Our target is uS17, a protein of the small ribosomal subunit. The site we are looking at runs across its strands and neighbouring loops, where lysines and arginines lie among hydrophobic and small polar side chains.

Here is the target sequence: MERSLRKKRIGRVVSDKMEKTIVVAVETKVRHPLYGKTVNRTTKFKVHDENNEAKINDRVSIMETRPLSKDKRWRLVEIVEKAK

And here is our starting design, a minibinder of 72 residues: QQHPEPDDEEYDRFFAARDELEAVIHEAARRSGDGERYFRIYQQLQAAVQAALDNLEPDVERLRALVRRLLQ

Here is the predicted structure of the unmutated complex.
Amino acid sequence: MERSLRKKRIGRVVSDKMEKTIVVAVETKVRHPLYGKTVNRTTKFKVHDENNEAKINDRVSIMETRPLSKDKRWRLVEIVEKAK
Amino acid sequence: QQHPEPDDEEYDRFFAARDELEAVIHEAARRSGDGERYFRIYQQLQAAVQAALDNLEPDVERLRALVRRLLQ
Repeated sequence: MERSLRKKRIGRVVSDKMEKTIVVAVETKVRHPLYGKTVNRTTKFKVHDENNEAKINDRVSIMETRPLSKDKRWRLVEIVEKAK
Repeated sequence: QQHPEPDDEEYDRFFAARDELEAVIHEAARRSGDGERYFRIYQQLQAAVQAALDNLEPDVERLRALVRRLLQ
């Protein structure tokens, strides 16, 4: 069982148009190998939301999972902060 | 109007463009040896990406215009 290798991220929902799927933008601090300096960089993830509970602009916790489809390897864990 | 919020394919194109622009900046930095100048341009690109996401406006042409202007 490889559960200890599963990554968790916190991000913001930028699309909720799809059934059981949200698009989440995650900002991380990365050290750039060429410049040797840290910068914030955003990555986009397609995330499974079984009950369609997350809405655009919600702040969510997501966890890496086994592939659920070609491009969906993350699932919703919880809504950390609801928008507005 | 088609949608007030972008779809997944629009985001895919936007982030692909961001990745291409990162490569252009890095090649310019390598050729010039002026890492500090190009790190500043790289930071401005990432800030523009974040601003676009904050407004849900993933505009590829705006990103490209910004980087082209900064690289002159």

Every structure and outcome here is computed rather than measured, so real binding may differ. Each trial mutates the binder and is compared with the best design so far, which we call the baseline.

Once phenylalanine 39 is changed to glutamate, the design is predicted to bind far more weakly. Phe39, on the binder's second helix, rests against the target's Tyr35, Lys37 and Val39. With glutamate, the binder cannot be placed reliably. A carboxylate is probably a poor substitute for a ring on this largely nonpolar patch, even with a lysine nearby.

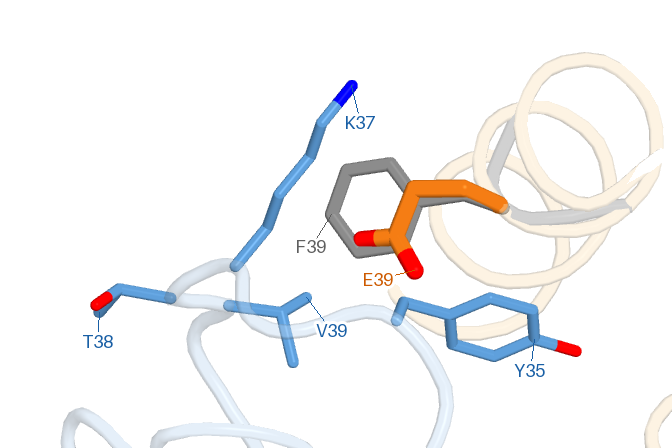
Phenylalanine 39 to glutamate beside target Tyr35, Lys37 and Val39, with the old side chain gray, the new one orange and target residues blue. In every panel, a dashed line is a polar contact in that particular model; the description keeps to bonds found in a majority of the models.

For phenylalanine 15 to glutamate together with aspartate 54 to proline, the prediction is binding greatly weakened relative to the baseline. Phe15, on the first helix, covers target Thr42 and Lys44, while Asp54, on the second, forms a salt bridge with target Arg12. The variant yields no dependable complex. Lost aromatic packing, a lost charge pair or a helix strained by proline could each be responsible.

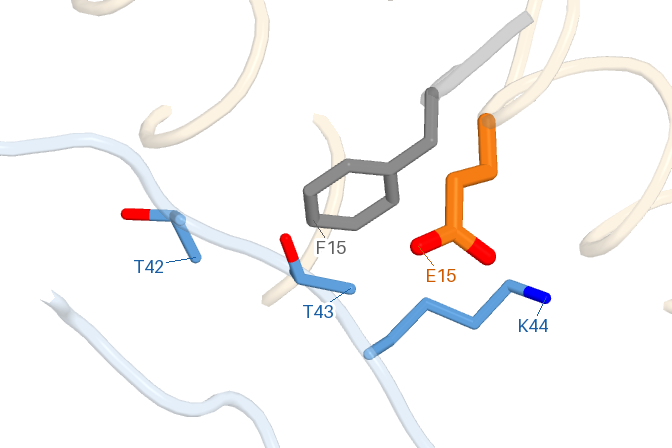
Phenylalanine 15 to glutamate, with target Thr42, Thr43 and Lys44.

It would seem that glutamate 22 to glutamine, with glutamine 50 to glycine, leaves predicted affinity much lower. In the baseline, Glu22 on the first helix pairs with target Arg41, and Gln50 on the second hydrogen-bonds to target Thr42. Now one loses its charge, the other its side chain, and the binder's position becomes uncertain. We cannot tell which loss matters more.

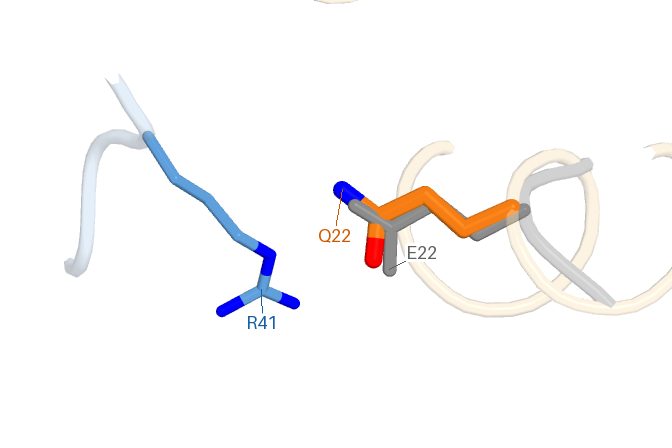
Glutamate 22 to glutamine, with target Arg41.

The expected effect on affinity of glycine 35 to arginine is essentially none. Gly35, on the second helix, only grazes the target's Tyr35, whereas arginine reaches target Leu34. Perhaps the added packing is offset by having a charged group beside a hydrophobic loop. We keep the starting design.

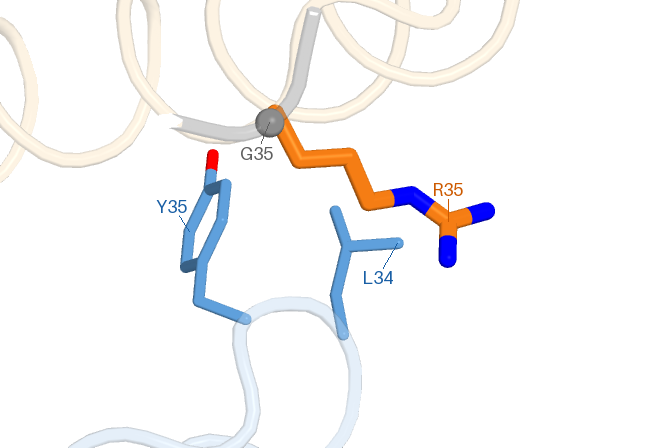
Glycine 35 to arginine, with target Leu34 and Tyr35.

Once arginine 18 is changed to aspartate, modelled binding becomes much weaker. Arg18, on the first helix, lies close to target Arg41, so reversing its charge might look attractive. But it also leans on that arginine and hydrogen-bonds to the backbone of target Thr42. Aspartate is short and cannot donate that bond, which may be why no convincing complex emerges.

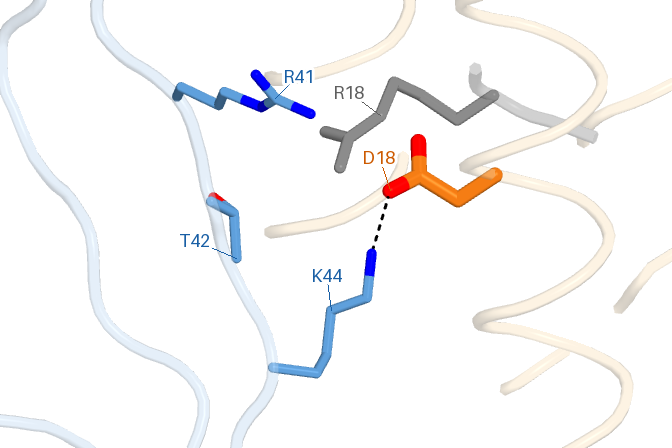
Arginine 18 to aspartate, with target Arg41, Thr42 and Lys44.

For tyrosine 11 to tryptophan plus glutamate 22 to tyrosine, the computed verdict is binding far below the baseline. Tyr11, on the first helix, contacts target Val14 and Lys44 and hydrogen-bonds to that valine's backbone. Tryptophan is bulkier and lacks the hydroxyl, while tyrosine at 22 cannot form the salt bridge to target Arg41. With no trustworthy placement to inspect, we must suspect both.

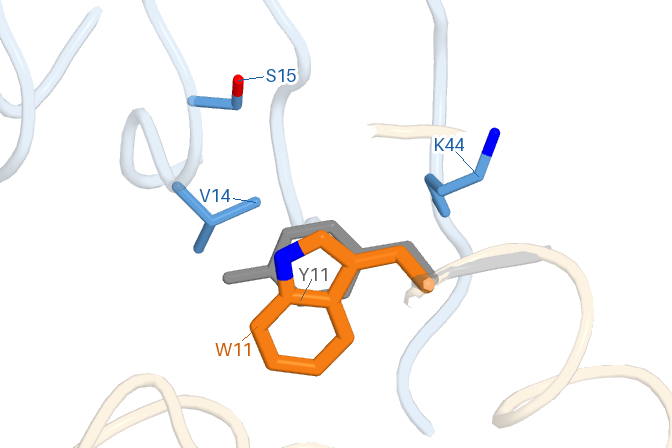
Tyrosine 11 to tryptophan, with target Val14, Ser15 and Lys44.

It would seem that arginine 18 to lysine leaves predicted affinity lower. Lysine keeps the charge but only brushes target Arg41 and Thr42, and the backbone hydrogen bond disappears. Some new packing elsewhere does not make up the difference. Taken with the aspartate trial, this suggests that the position depends on arginine's reach and its guanidinium group.

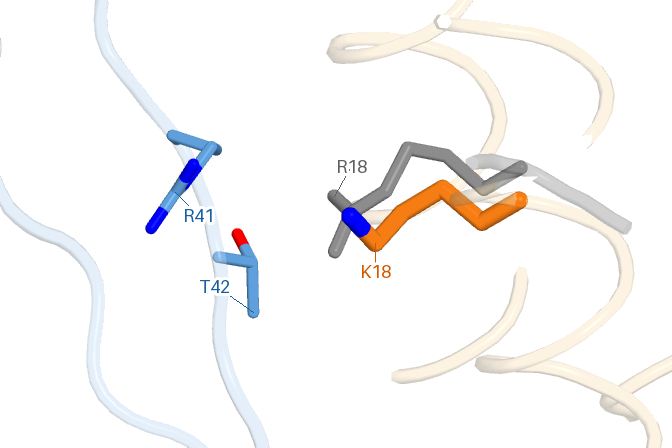
Arginine 18 to lysine, with target Arg41 and Thr42.

The expected effect of glutamate 22 to histidine with glutamine 50 to arginine is strongly detrimental. The binder gives up an acidic partner for target Arg41, and a longer, positive side chain replaces the amide that bonded to target Thr42. No clear binding geometry remains. Making the binder more positive plausibly suits this basic surface poorly, though neither mutation is tested alone.

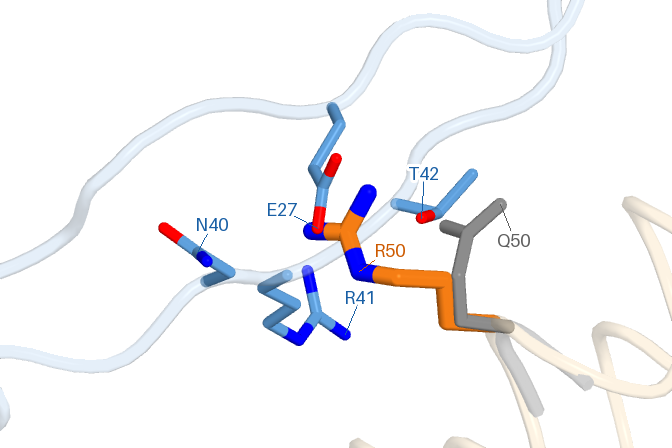
Glutamine 50 to arginine, with target Glu27, Asn40, Arg41 and Thr42.

Once glycine 35 is changed to tryptophan, we have a far weaker predicted binder. Glycine makes hardly any contact here, so there is little to lose directly, yet the variant finds no reliable fit. Since flexible arginine is tolerated, the rigid indole may simply be too bulky beside target Leu34 and Tyr35.

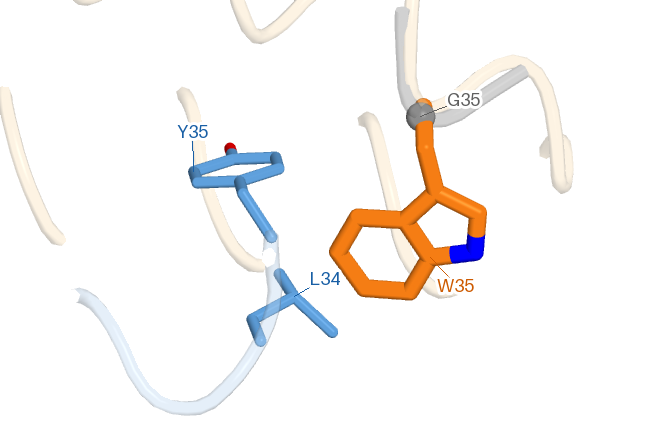
Glycine 35 to tryptophan, with target Leu34 and Tyr35.

For glutamate 5 to aspartate, the prediction is binding sharply weakened relative to the baseline. Glu5, in the binder's opening loop, hydrogen-bonds to the backbone of target Asp16, despite their like charges. It also lies against target Lys17 and Ile56, and its own backbone bonds to that lysine. A shorter side chain might disturb this arrangement, but the variant's placement is too uncertain to explain so large a drop.

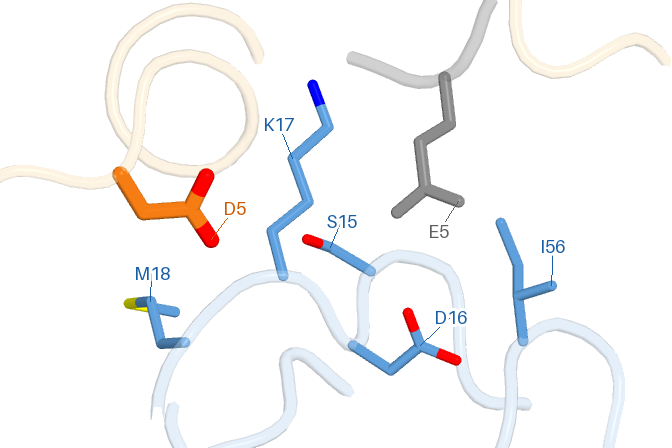
Glutamate 5 to aspartate, with target Asp16, Lys17 and Ile56.

It would seem that glycine 35 to leucine leaves predicted affinity higher. Leucine settles against both Leu34 and Tyr35 of the target, and binder Arg30 now meets that same Leu34, although binder Glu5 loses its hydrogen bond to target Asp16. Set beside glycine, arginine and tryptophan, a medium-sized hydrophobic residue appears to fill the space without crowding it. We carry Leu35 forward in the new baseline.

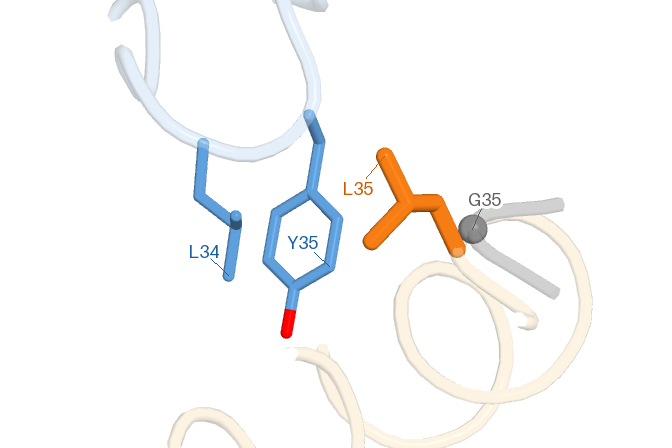
Glycine 35 to leucine, with target Leu34 and Tyr35.

The expected effect on affinity of glutamine 2 to lysine with tyrosine 11 to glycine is detrimental. Position 2, in the opening loop, makes no lasting contact either way. Gly11 loses the ring's packing and hydrogen bond at target Val14 and scarcely reaches target Lys44, while binder Glu5 also sheds contacts. The missing tyrosine is the likelier cause, but this trial does not isolate it.

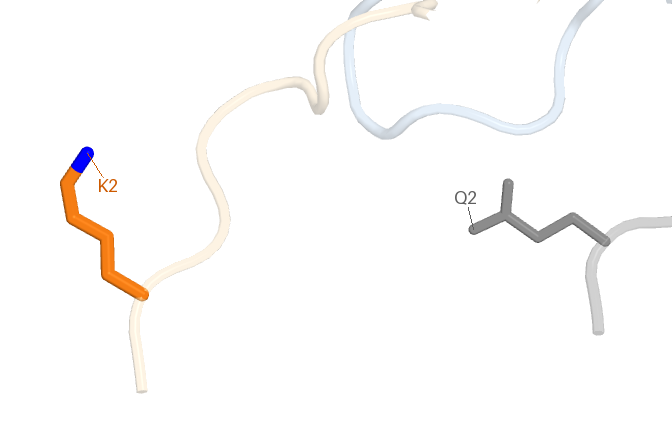
Glutamine 2 to lysine, with no target residue near enough to draw.

Once leucine 53 is changed to arginine, the design is predicted to bind much more weakly. Leu53, on the second helix, sits against target Thr42, and its backbone hydrogen-bonds to target Arg12. Arginine trades these contacts for a hydrogen bond to that threonine, the binder shifts, and its Glu5 loses contacts. A new polar bond seems to be poor compensation for the hydrophobic fit.

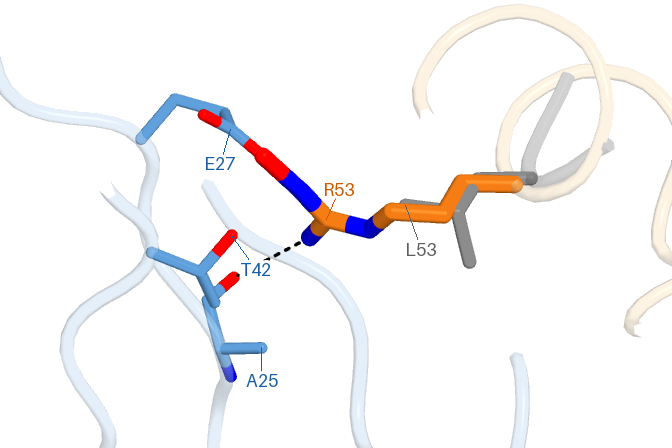
Leucine 53 to arginine, with target Ala25, Glu27 and Thr42.

For aspartate 8 to alanine together with leucine 56 to glycine, the computed verdict is binding improved relative to the baseline. Asp8, on the first helix, forms salt bridges with target Lys44 and Lys46 and touches target Met18 and Val23. Alanine instead lies against target Ser15 and Lys17. In the loop after the second helix, Gly56 gives up leucine's packing against target Val14 and Ile56 and just skims target Arg12.

Their neighbours rearrange too. Binder Tyr11 now reaches target Ile56, the backbone of binder Pro6 bonds to target Asn57, and binder Glu5 leaves its old partners for the backbone of target Lys84. The gain may come from this reseating of the binder's front end. Both mutations join Leu35 in the baseline.

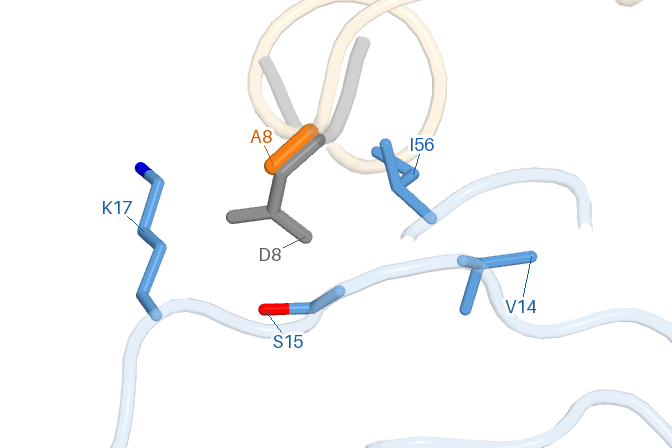
Aspartate 8 to alanine, with target Val14, Ser15, Lys17 and Ile56.

It would seem that changing alanine 8 back to aspartate leaves predicted affinity much lower. Asp8 regains its salt bridge to target Lys46, and binder Asp12 pairs with target Lys44, but the new contacts of binder Glu5, Pro6 and Tyr11 vanish. This isolates position 8: alanine matters, at least alongside Gly56. Aspartate's charge pairing apparently comes with a less favorable arrangement overall.

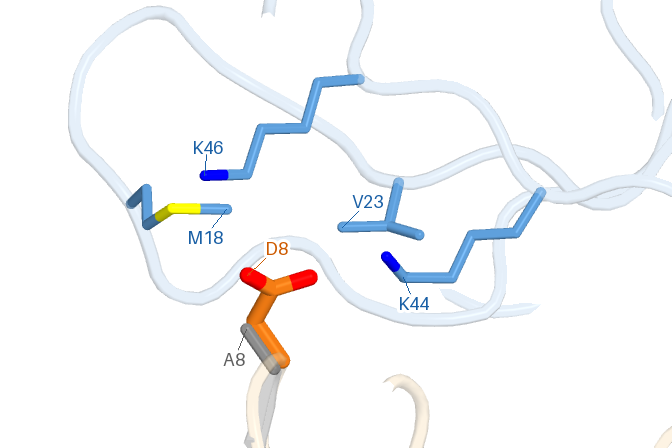
Alanine 8 to aspartate, with target Met18, Val23, Lys44 and Lys46.

The expected effect on affinity of arginine 30 to leucine with glycine 56 to tyrosine is unfavorable. Position 30, on the first helix, touches target Leu34 either way. Tyr56 hydrogen-bonds to target Arg12 and Asn57 and covers target Val14 and Ile56. Meanwhile binder Glu5 changes partners, Pro6 loses its bond to target Asn57, and Ala8 leaves target Ser15. Tyrosine may compete with the binder's front end for this surface, though we cannot exclude a cost from Leu30.

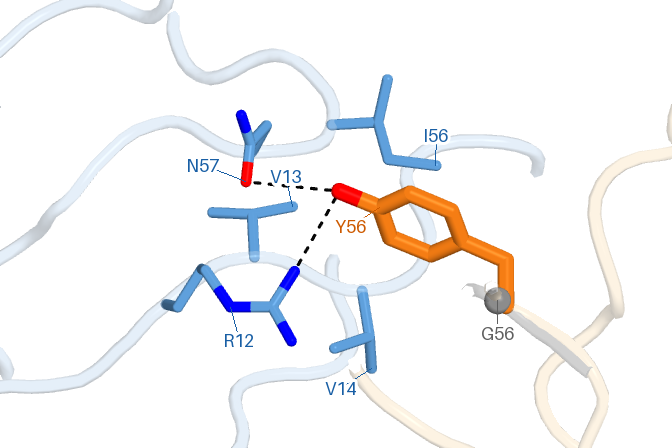
Glycine 56 to tyrosine, with target Arg12, Val14, Ile56 and Asn57.

Once glutamate 22 to tyrosine and valine 49 to serine are introduced, modelled binding becomes far weaker. Tyrosine removes a charge facing target Arg41. Val49 has only a glancing contact with target Thr42, but serine could unsettle the second helix, where it sits. As in the other trials that replace Glu22, no credible complex is found. That points toward the salt bridge, although a second mutation is always present.

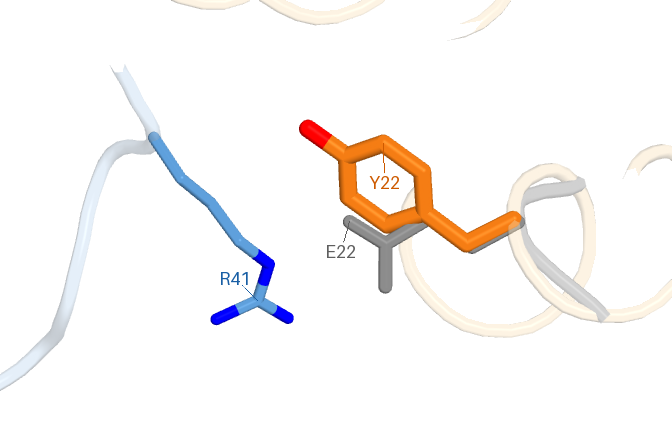
Glutamate 22 to tyrosine, with target Arg41.

For histidine 26 to aspartate with leucine 45 to methionine, the prediction is binding greatly weakened relative to the baseline. His26, on the first helix, nestles among target His32, Leu34 and Tyr35. Aspartate keeps the hydrogen bonds to target His32 and Tyr35 but no longer packs against them, and binder Glu5, Pro6 and Ala8 lose contacts. Position 45, on the second helix, has no persistent target contact before or after. Lost ring packing is a plausible cause, though methionine could act through the binder's fold.

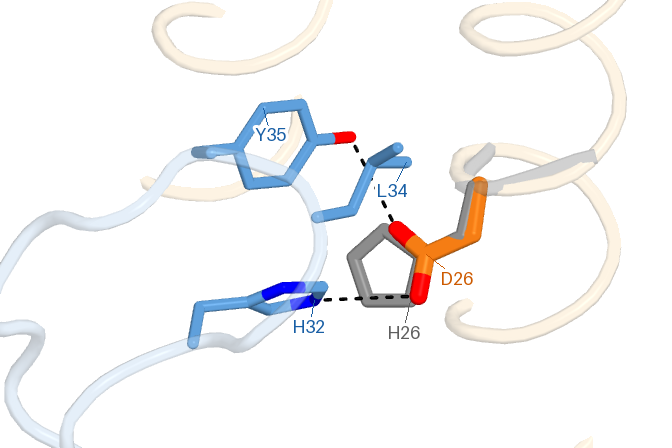
Histidine 26 to aspartate, with target His32, Leu34 and Tyr35.

The best design in this series therefore combines aspartate 8 to alanine, glycine 35 to leucine and leucine 56 to glycine. It is predicted to bind far better than the start, and its interface is modelled with confidence.

Here is its sequence: QQHPEPDAEEYDRFFAARDELEAVIHEAARRSGDLERYFRIYQQLQAAVQAALDNGEPDVERLRALVRRLLQ

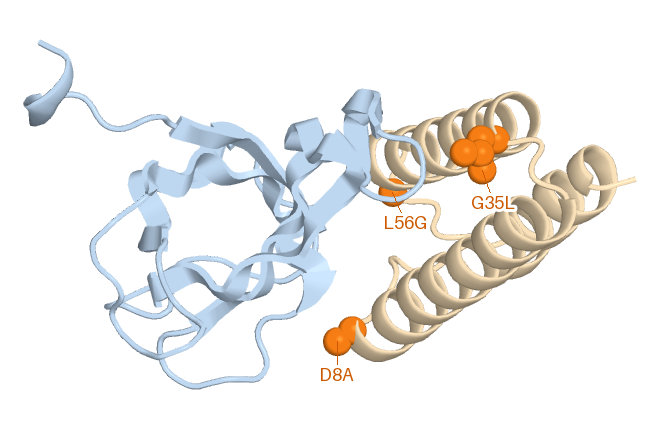
The whole final complex, with the target pale blue, the binder pale orange and the side chains that differ from the start as orange spheres.

So what does this target want from a binder? Around its Leu34 and Tyr35, the predictions favor well-fitted packing: an aromatic ring at binder position 39, a medium-sized hydrophobic residue at 35 and probably histidine at 26. Along the strand bearing target Arg41 and Thr42, they favor arginine at binder position 18 for its backbone hydrogen bond, and leucine at 53. Paired mutations also suggest keeping the binder's aromatic Tyr11 and Phe15, acidic Glu22 and hydrogen-bonding Gln50. Near target Ser15, Lys17 and Asn57, they favor alanine at binder position 8, glutamate over aspartate at 5 and, less certainly, a small residue at 56.

The predictions argue against an acid at binder positions 8, 18 or 39, lysine at 18, arginine at 53 and tryptophan at 35. Even on this basic surface, they favor side chains whose shape suits the whole interface over those that merely add a salt bridge or hydrogen bond.